User: The target is a bacterial DUF5678 domain-containing protein.

Target sequence: MSLKDELEYFIQNQDELVKKYNGKVVVIKDKQVVGSFEKEAQAFIEMSKKFKPGTFAIYKCISGPQAYSITVNSTRLFA

Starting minibinder: MIVSVRITVIGEVAVNLFRDGGELARSVSLTVPDPRRLDLEEDRIFRRLARALRRRGVTSPLILQDVRRNLHMAIDALLN

Modelled complex:
Amino acid sequence: MSLKDELEYFIQNQDELVKKYNGKVVVIKDKQVVGSFEKEAQAFIEMSKKFKPGTFAIYKCISGPQAYSITVNSTRLFA
Amino acid sequence: MIVSVRITVIGEVAVNLFRDGGELARSVSLTVPDPRRLDLEEDRIFRRLARALRRRGVTSPLILQDVRRNLHMAIDALLN
């Protein structure tokens, strides 16, 4: 599933997701919600323990097109 | 550290740097007037983000390279 496929899933389901998770962050994988968290960083950290990075997307459950986004995360062990 | 680049369909571009425990260390953002032309603006967007990050003490070339790479990938995914 590409990052754009996950965006389209979020757009199609935004109203339902906002009702269920209002203001929380959801993790979407294979056209389903596989987790919810209070913060984006927590979602990435915790879901990276279970799933390969790049196979899931993270969205904040707020109304409006400003929630429609592509996010690319990477880990830098030493800076 | 997690280097996060997020681009919305309305042209908001944000870089968030999270510490290993998930705490937000730095955040910078800007808005692009026409998100359909983000590929044409990539260098300018990066220079603005890098300047803002440097002003806030983020001078590591490795982190800035991650920002550039993640920015490129995010623009490509959004437009294609």

Model: All structures and outcomes here are computational predictions, not laboratory measurements.

User: With aspartate in place of the binder's Val9, is the variant predicted to bind better than the starting design?

Model: No, it is predicted to bind far more poorly. Val9, in the loop after the first strand, rests against target Pro65 and Tyr68 and shares a backbone hydrogen bond with Tyr68. With aspartate, the complex cannot be modelled reliably. A charge probably suits these rings much less than a nonpolar side chain does. The starting design remains the baseline.

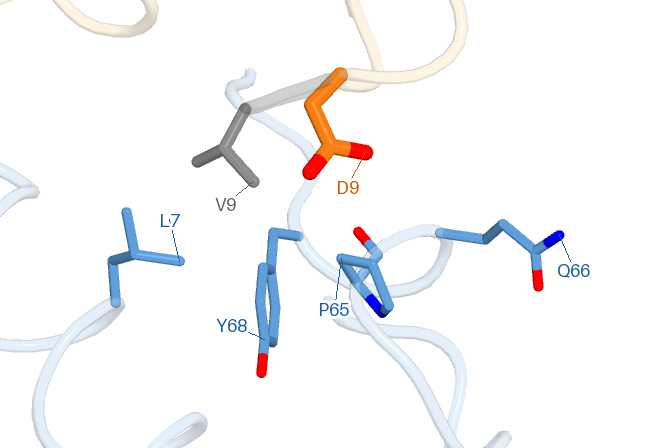
Aspartate in place of binder Val9 near target Pro65 and Tyr68, with the old side chain gray, the new one orange and target residues blue. Throughout, dashed lines are the polar contacts of just the one model drawn; a bond that most other predictions lack is treated as absent in the text.

User: Is predicted binding lower or higher with leucine in place of Arg6?

Model: Much lower. Arg6, on the binder's first strand, lies across target Ser69 and Thr71 and hydrogen bonds to Ser69 and the backbone of Gln66. The variant has no dependable placement and is dropped. Leucine is shorter and wholly nonpolar, so it is likely a poor match for this polar surface.

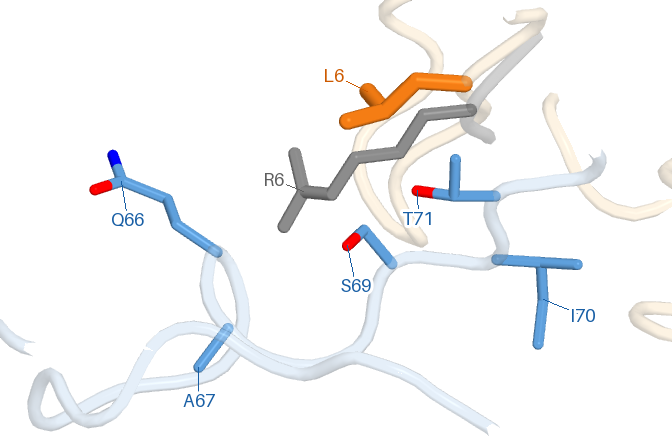
Leucine in place of binder Arg6, with target Gln66, Ser69 and Thr71.

User: How would you label arginine in place of Glu12 together with valine in place of Leu49: beneficial, detrimental or neutral?

Model: Beneficial, by prediction. Position 12 on the binder's second strand reverses its charge, and position 49 in its first helix gets smaller. Neither holds a steady target contact before or after, and binder Ile2 loses its contact with target Asn73. The contacts don't explain the gain, and neither edit can be credited alone. Both enter the baseline.

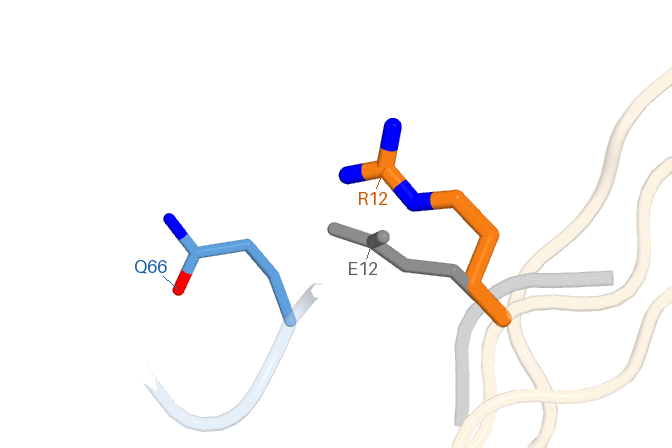
Arginine in place of binder Glu12, with target Gln66.

User: Take phenylalanine in place of Ala25, arginine in place of His72 and methionine in place of Leu78. Is that expected to be deleterious to binding?

Model: No, it is predicted to be advantageous. Binder positions 25, on the third strand, and 72, in the second helix, have no lasting target contact in either form. Met78, also in that helix, keeps leucine's contact with target Ile70 and its backbone hydrogen bond to target Lys4. Flexible methionine might fit more comfortably there, but the gain belongs to the three edits as a set. All are carried forward.

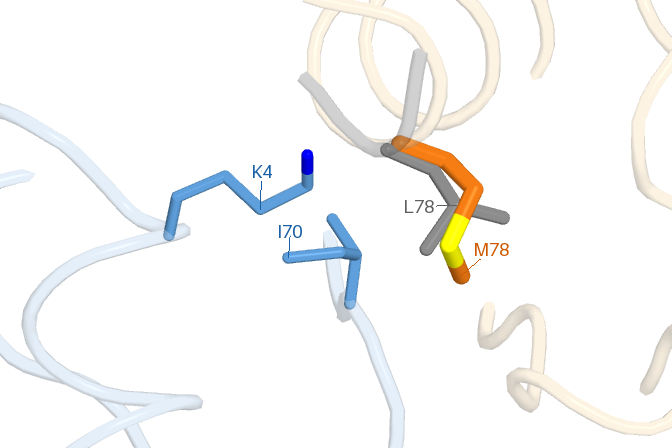
Methionine in place of binder Leu78, with target Lys4 and Ile70.

User: Does threonine in place of Ser29 make a better predicted binder than the baseline?

Model: No, the two are predicted to be on par. The edit adds a methyl group on the binder's third strand, where neither residue engages the target steadily. Ser29 stays.

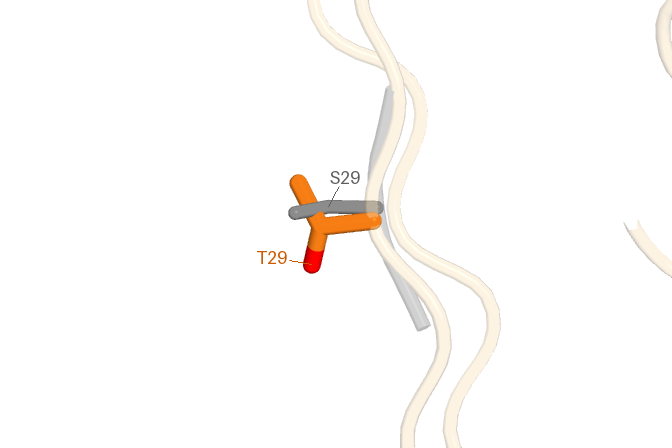
Threonine in place of binder Ser29, with no target residue close enough to draw.

User: With tyrosine in place of Ile7 and leucine in place of Phe18, does modelled binding fall or rise?

Model: It falls sharply. Binder Ile7 pairs its backbone with target Ile70, while Phe18, on the second strand, leans on target Ala41. No convincing complex emerges for the variant. Tyrosine might crowd the paired strands, and leucine might cover Ala41 less well than a ring does, but these effects can't be separated. Neither edit is kept.

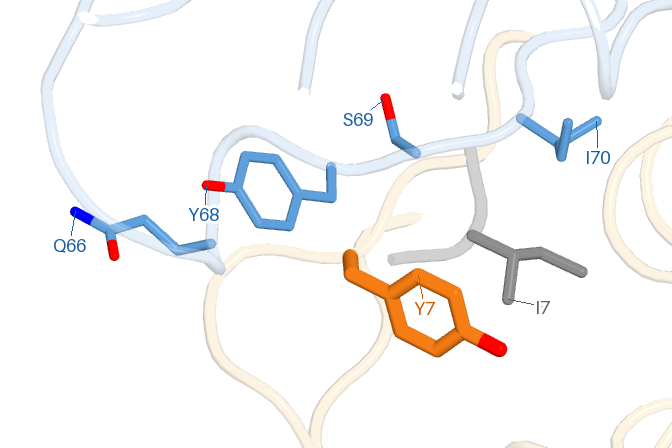
Tyrosine in place of binder Ile7, laid onto the earlier design's pose, with target Tyr68, Ser69 and Ile70.

User: Is lysine in place of Phe18 predicted to be beneficial, detrimental or neutral?

Model: Strongly detrimental in the prediction. The binder's ring against target Ala41 gives way to a flexible, charged chain, and the binder's position becomes uncertain. This edit stands alone, so it suggests that the broad nonpolar face of phenylalanine matters here. Phe18 stays.

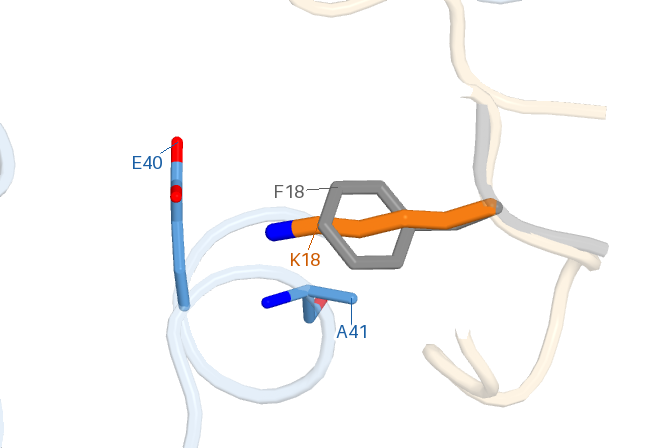
Lysine in place of binder Phe18, laid onto the earlier design's pose, with target Glu40 and Ala41.

User: Is glutamine in place of Met78 expected to harm binding?

Model: Yes, it is predicted to be severely deleterious. Binder Met78 touches target Ile70 and hydrogen bonds through its backbone to target Lys4. With glutamine there is no trustworthy model of the complex. Glutamine is similar in length but polar, and both leucine and methionine support this contact, so Ile70 appears to need a hydrophobic partner. The baseline keeps methionine.

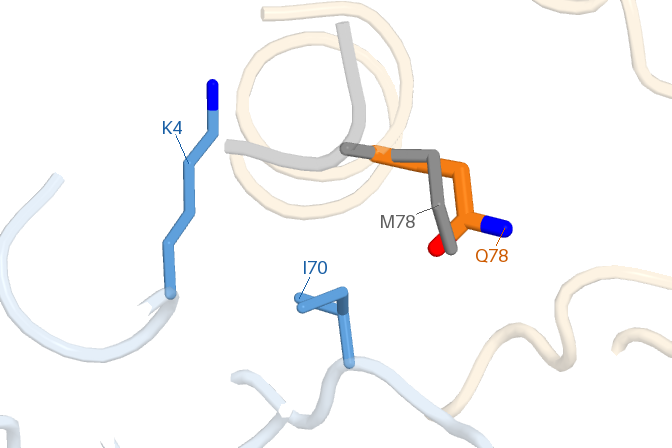
Glutamine in place of binder Met78, with target Lys4 and Ile70.

User: Is the variant with serine in place of Ala14 a better binder in the prediction?

Model: Yes, it is predicted to be the better binder. Position 14, on the binder's second strand, gains a hydroxyl group but has no steady target contact either way. The contacts offer no explanation, though serine generally suits a strand somewhat better than alanine does. Ser14 joins the baseline.

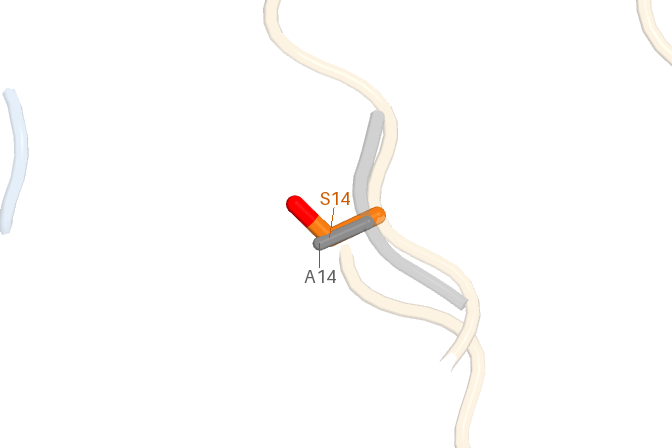
Serine in place of binder Ala14, with no target residue close enough to draw.

User: Is computed binding lower or higher with lysine in place of Met1, leucine in place of Arg6 and phenylalanine in place of Ile10?

Model: Far lower. In the baseline, binder Met1 pairs its backbone with target Arg76, and Ile10 touches target Gln66. Arg6 still lies against target Ser69 and Thr71, though without its earlier hydrogen bonds. The variant cannot be placed with confidence. Leucine at position 6 is also a large setback by itself in the starting design, so this says little about the other two edits. All three are discarded.

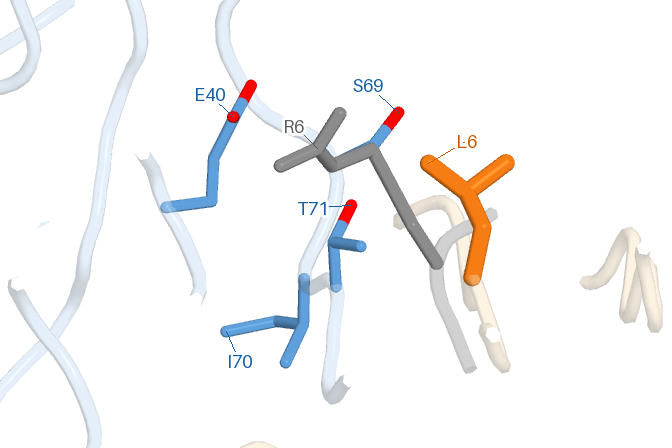
Leucine in place of binder Arg6, with target Glu40, Ser69 and Thr71.

User: Which label fits threonine in place of Ile7: beneficial, detrimental or neutral?

Model: Detrimental, as modelled. The backbone hydrogen bond to target Ile70 survives, but other contacts shift. Binder Met1, Val9 and Met78 pick up target Phe78, Pro65 and Ser69 respectively, while binder Thr8 loses Ser69. Threonine keeps isoleucine's strand-friendly branching but is smaller and more polar, so it may support the strand less firmly. Ile7 stays.

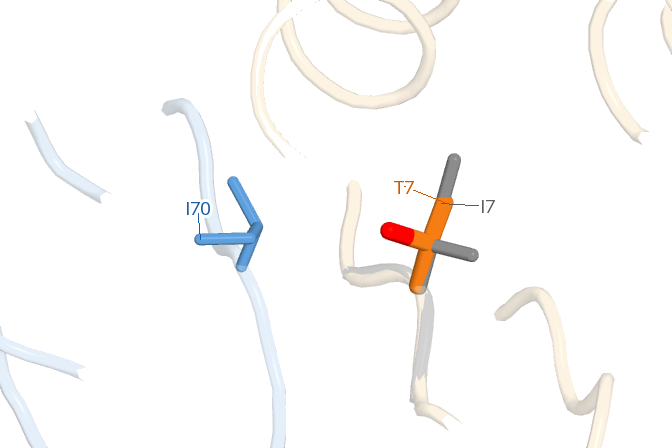
Threonine in place of binder Ile7, with target Ile70.

User: Consider arginine in place of Ile2, with aspartate in place of both Thr8 and Val9. Is that deleterious to predicted binding?

Model: Yes, predicted binding suffers greatly. Binder Ile2 nestles against target Phe44 and Ile45, Thr8 meets target Ser69, and Val9 meets target Tyr68. With charges at all three, no reliable arrangement is found. Arginine seems ill suited to that hydrophobic patch, but aspartate at position 9 is enough to upset the starting design and could account for this result too. The baseline is unchanged.

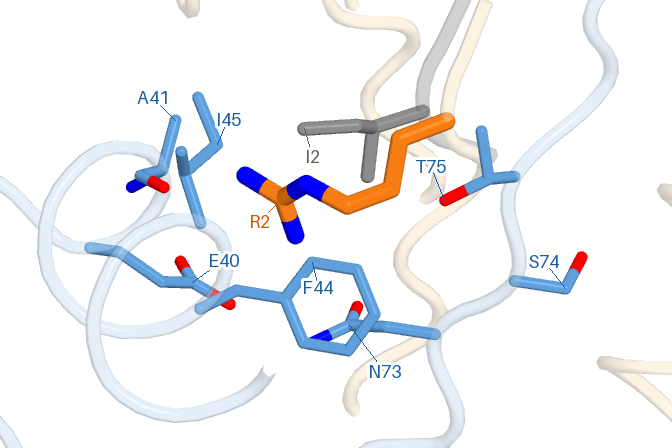
Arginine in place of binder Ile2, laid onto the earlier design's pose, with target Phe44, Ile45 and Asn73.

User: Do valine in place of Thr8 and serine in place of Arg69 give a better predicted binder?

Model: No, a far poorer one in the prediction. Binder Thr8 sits against target Ser69, while the binder's own Arg69, in the second helix, has no steady target contact. How the variant would dock is unclear. Valine keeps threonine's shape but loses its hydroxyl, and serine is a weaker helix former than arginine, so either could contribute. Neither is adopted.

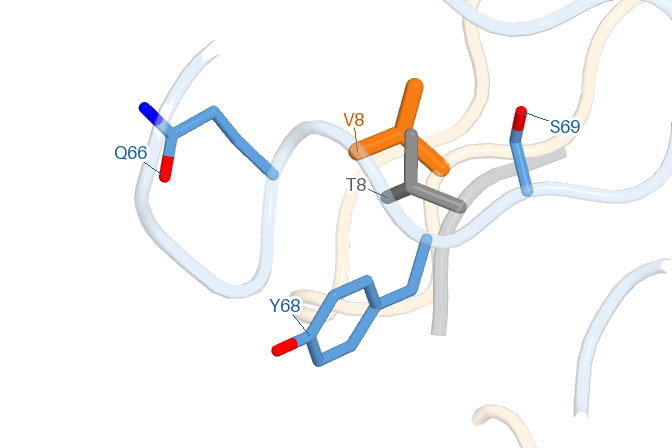
Valine in place of binder Thr8, laid onto the earlier design's pose, with target Gln66, Tyr68 and Ser69.

User: With phenylalanine in place of Leu62 and methionine in place of Ala74, is expected binding lower or higher?

Model: Much lower. Both sit in the binder's second helix. Phe62 lies against target Arg76 as leucine does, and Met74 presses on target Ile70 and Val72, which alanine only grazes. Meanwhile binder Thr8 loses target Ser69. The added bulk may nudge the helix and strand out of their best fit, though which edit is responsible is unknown. Both are dropped.

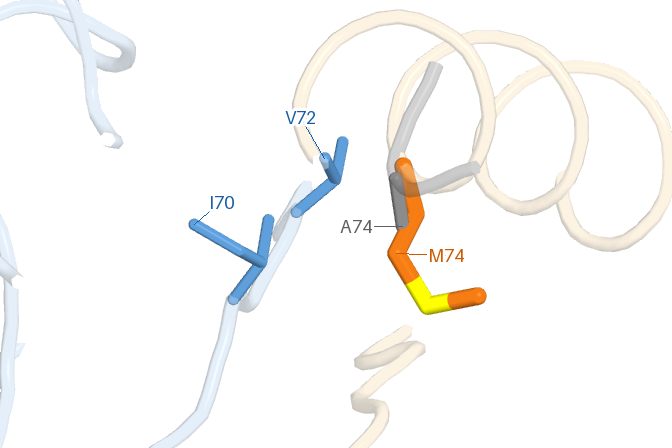
Methionine in place of binder Ala74, with target Ile70 and Val72.

User: Would you call lysine in place of Ile7 beneficial, detrimental or neutral?

Model: The prediction is heavily detrimental. Binder Ile7 bonds to target Ile70 through its backbone, which lysine could also do in principle, yet the variant has no credible bound structure. Together with the threonine result, this suggests that a branched, hydrophobic side chain helps hold the strand ready to pair. Ile7 is retained.

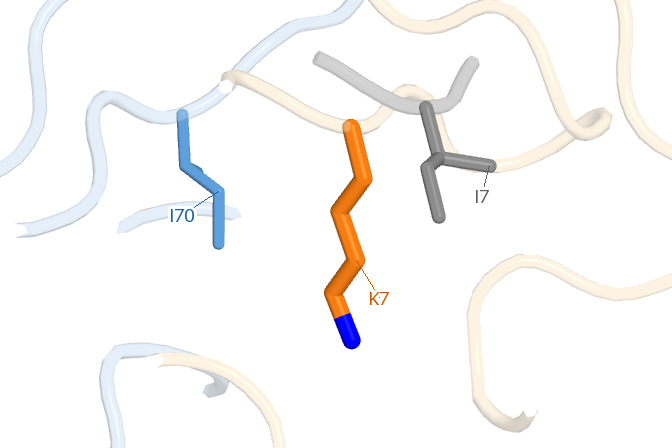
Lysine in place of binder Ile7, with target Ile70.

User: Is tyrosine in place of Ala77 predicted to be deleterious?

Model: No, it is predicted to be neutral. Ala77, late in the binder's second helix, touches target Leu3. Tyrosine keeps that contact and also reaches target Ile70 and Val72. There seems to be room for a ring, but the wider contact brings no computed advantage. The baseline keeps alanine.

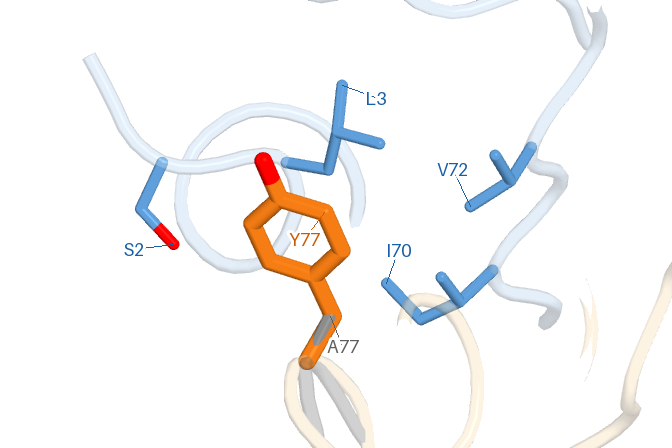
Tyrosine in place of binder Ala77, with target Leu3, Ile70 and Val72.

User: With glutamate in place of Arg69 and aspartate in place of Asn70, is the variant expected to bind better?

Model: No, it is expected to be a poorer binder. Binder position 69 still has no steady target contact. Asp70 keeps asparagine's contact with target Val72 and its hydrogen bond to target Ser74, and binder Ala74 now settles against Val72. No lost contact explains the decline. A charge beside nonpolar Val72 may be costly, as may clustering two acids near the binder's own Asp66. Neither edit is carried forward.

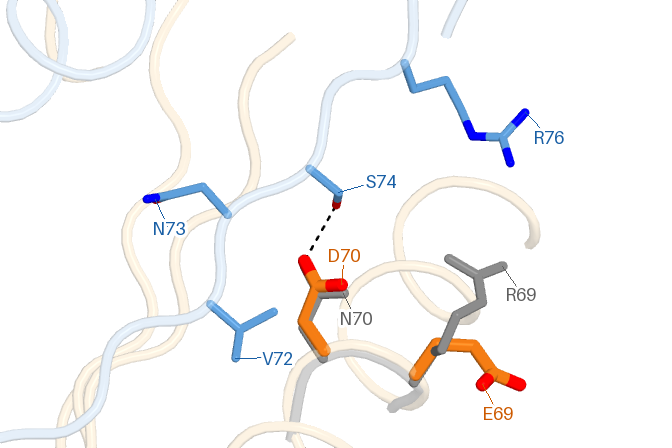
Aspartate in place of binder Asn70 and glutamate in place of Arg69, with target Val72, Ser74 and Arg76.

User: Is predicted binding lower or higher with isoleucine in place of Val9 and aspartate in place of Asn70?

Model: Far lower. Binder Ile9 keeps both the side-chain contact and the backbone bond with target Tyr68, and Asp70 keeps target Val72 and Ser74. Binder Ala74 gains contact with Val72, but Ala77 loses target Leu3. Both variants containing Asp70 decline, which casts suspicion on that charge without isolating it; the larger isoleucine may also fit less well. The baseline stands.

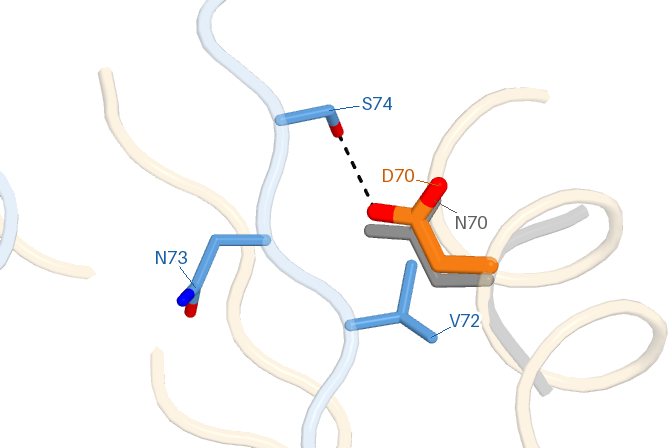
Aspartate in place of binder Asn70, with target Val72, Asn73 and Ser74.

User: Which design is best overall?

Model: The current baseline, which is predicted to bind far better than the start, with a confidently modelled interface. It carries arginine in place of Glu12, serine in place of Ala14, phenylalanine in place of Ala25, valine in place of Leu49, arginine in place of His72 and methionine in place of Leu78.

Final sequence: MIVSVRITVIGRVSVNLFRDGGELFRSVSLTVPDPRRLDLEEDRIFRRVARALRRRGVTSPLILQDVRRNLRMAIDAMLN

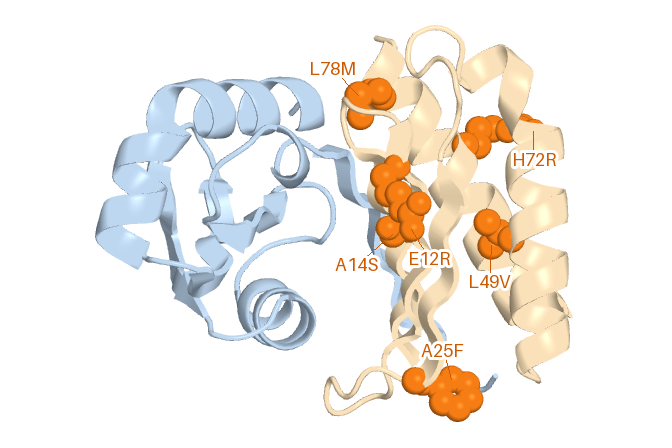
The whole final complex, with the target pale blue, the binder pale orange and side chains that differ from the start as orange spheres.

User: What does this target want from a binder?

Model: The predictions favor a strand that pairs with the target's own, with binder residues 1, 3, 5, 7 and 9 making backbone bonds to target Arg76, Ser74, Val72, Ile70 and Tyr68. They favor branched hydrophobic residues at binder positions 7 and 9, specifically isoleucine and valine, and the long, polar Arg6 across target Ser69 and Thr71. Binder Ile2 covers target Phe44 and Ile45, and aromatic Phe18 covers target Ala41.

Along the binder's second helix, the favored design has Asp66 in a salt bridge with target Arg76, uncharged Asn70 bonding to target Ser74, Met73 against target Val72, and a hydrophobic residue at 78 against target Ile70. Position 77 accepts alanine or tyrosine.

The predictions argue against lysine at binder position 7 or 18, threonine at 7, aspartate at 9, glutamine at 78 and leucine at 6. Aspartate at 70 and extra bulk at 62 and 74 are suspect, though seen only in combinations. Added contacts do not by themselves improve predicted binding, and the gains here come with the core interface preserved and edits mostly outside it.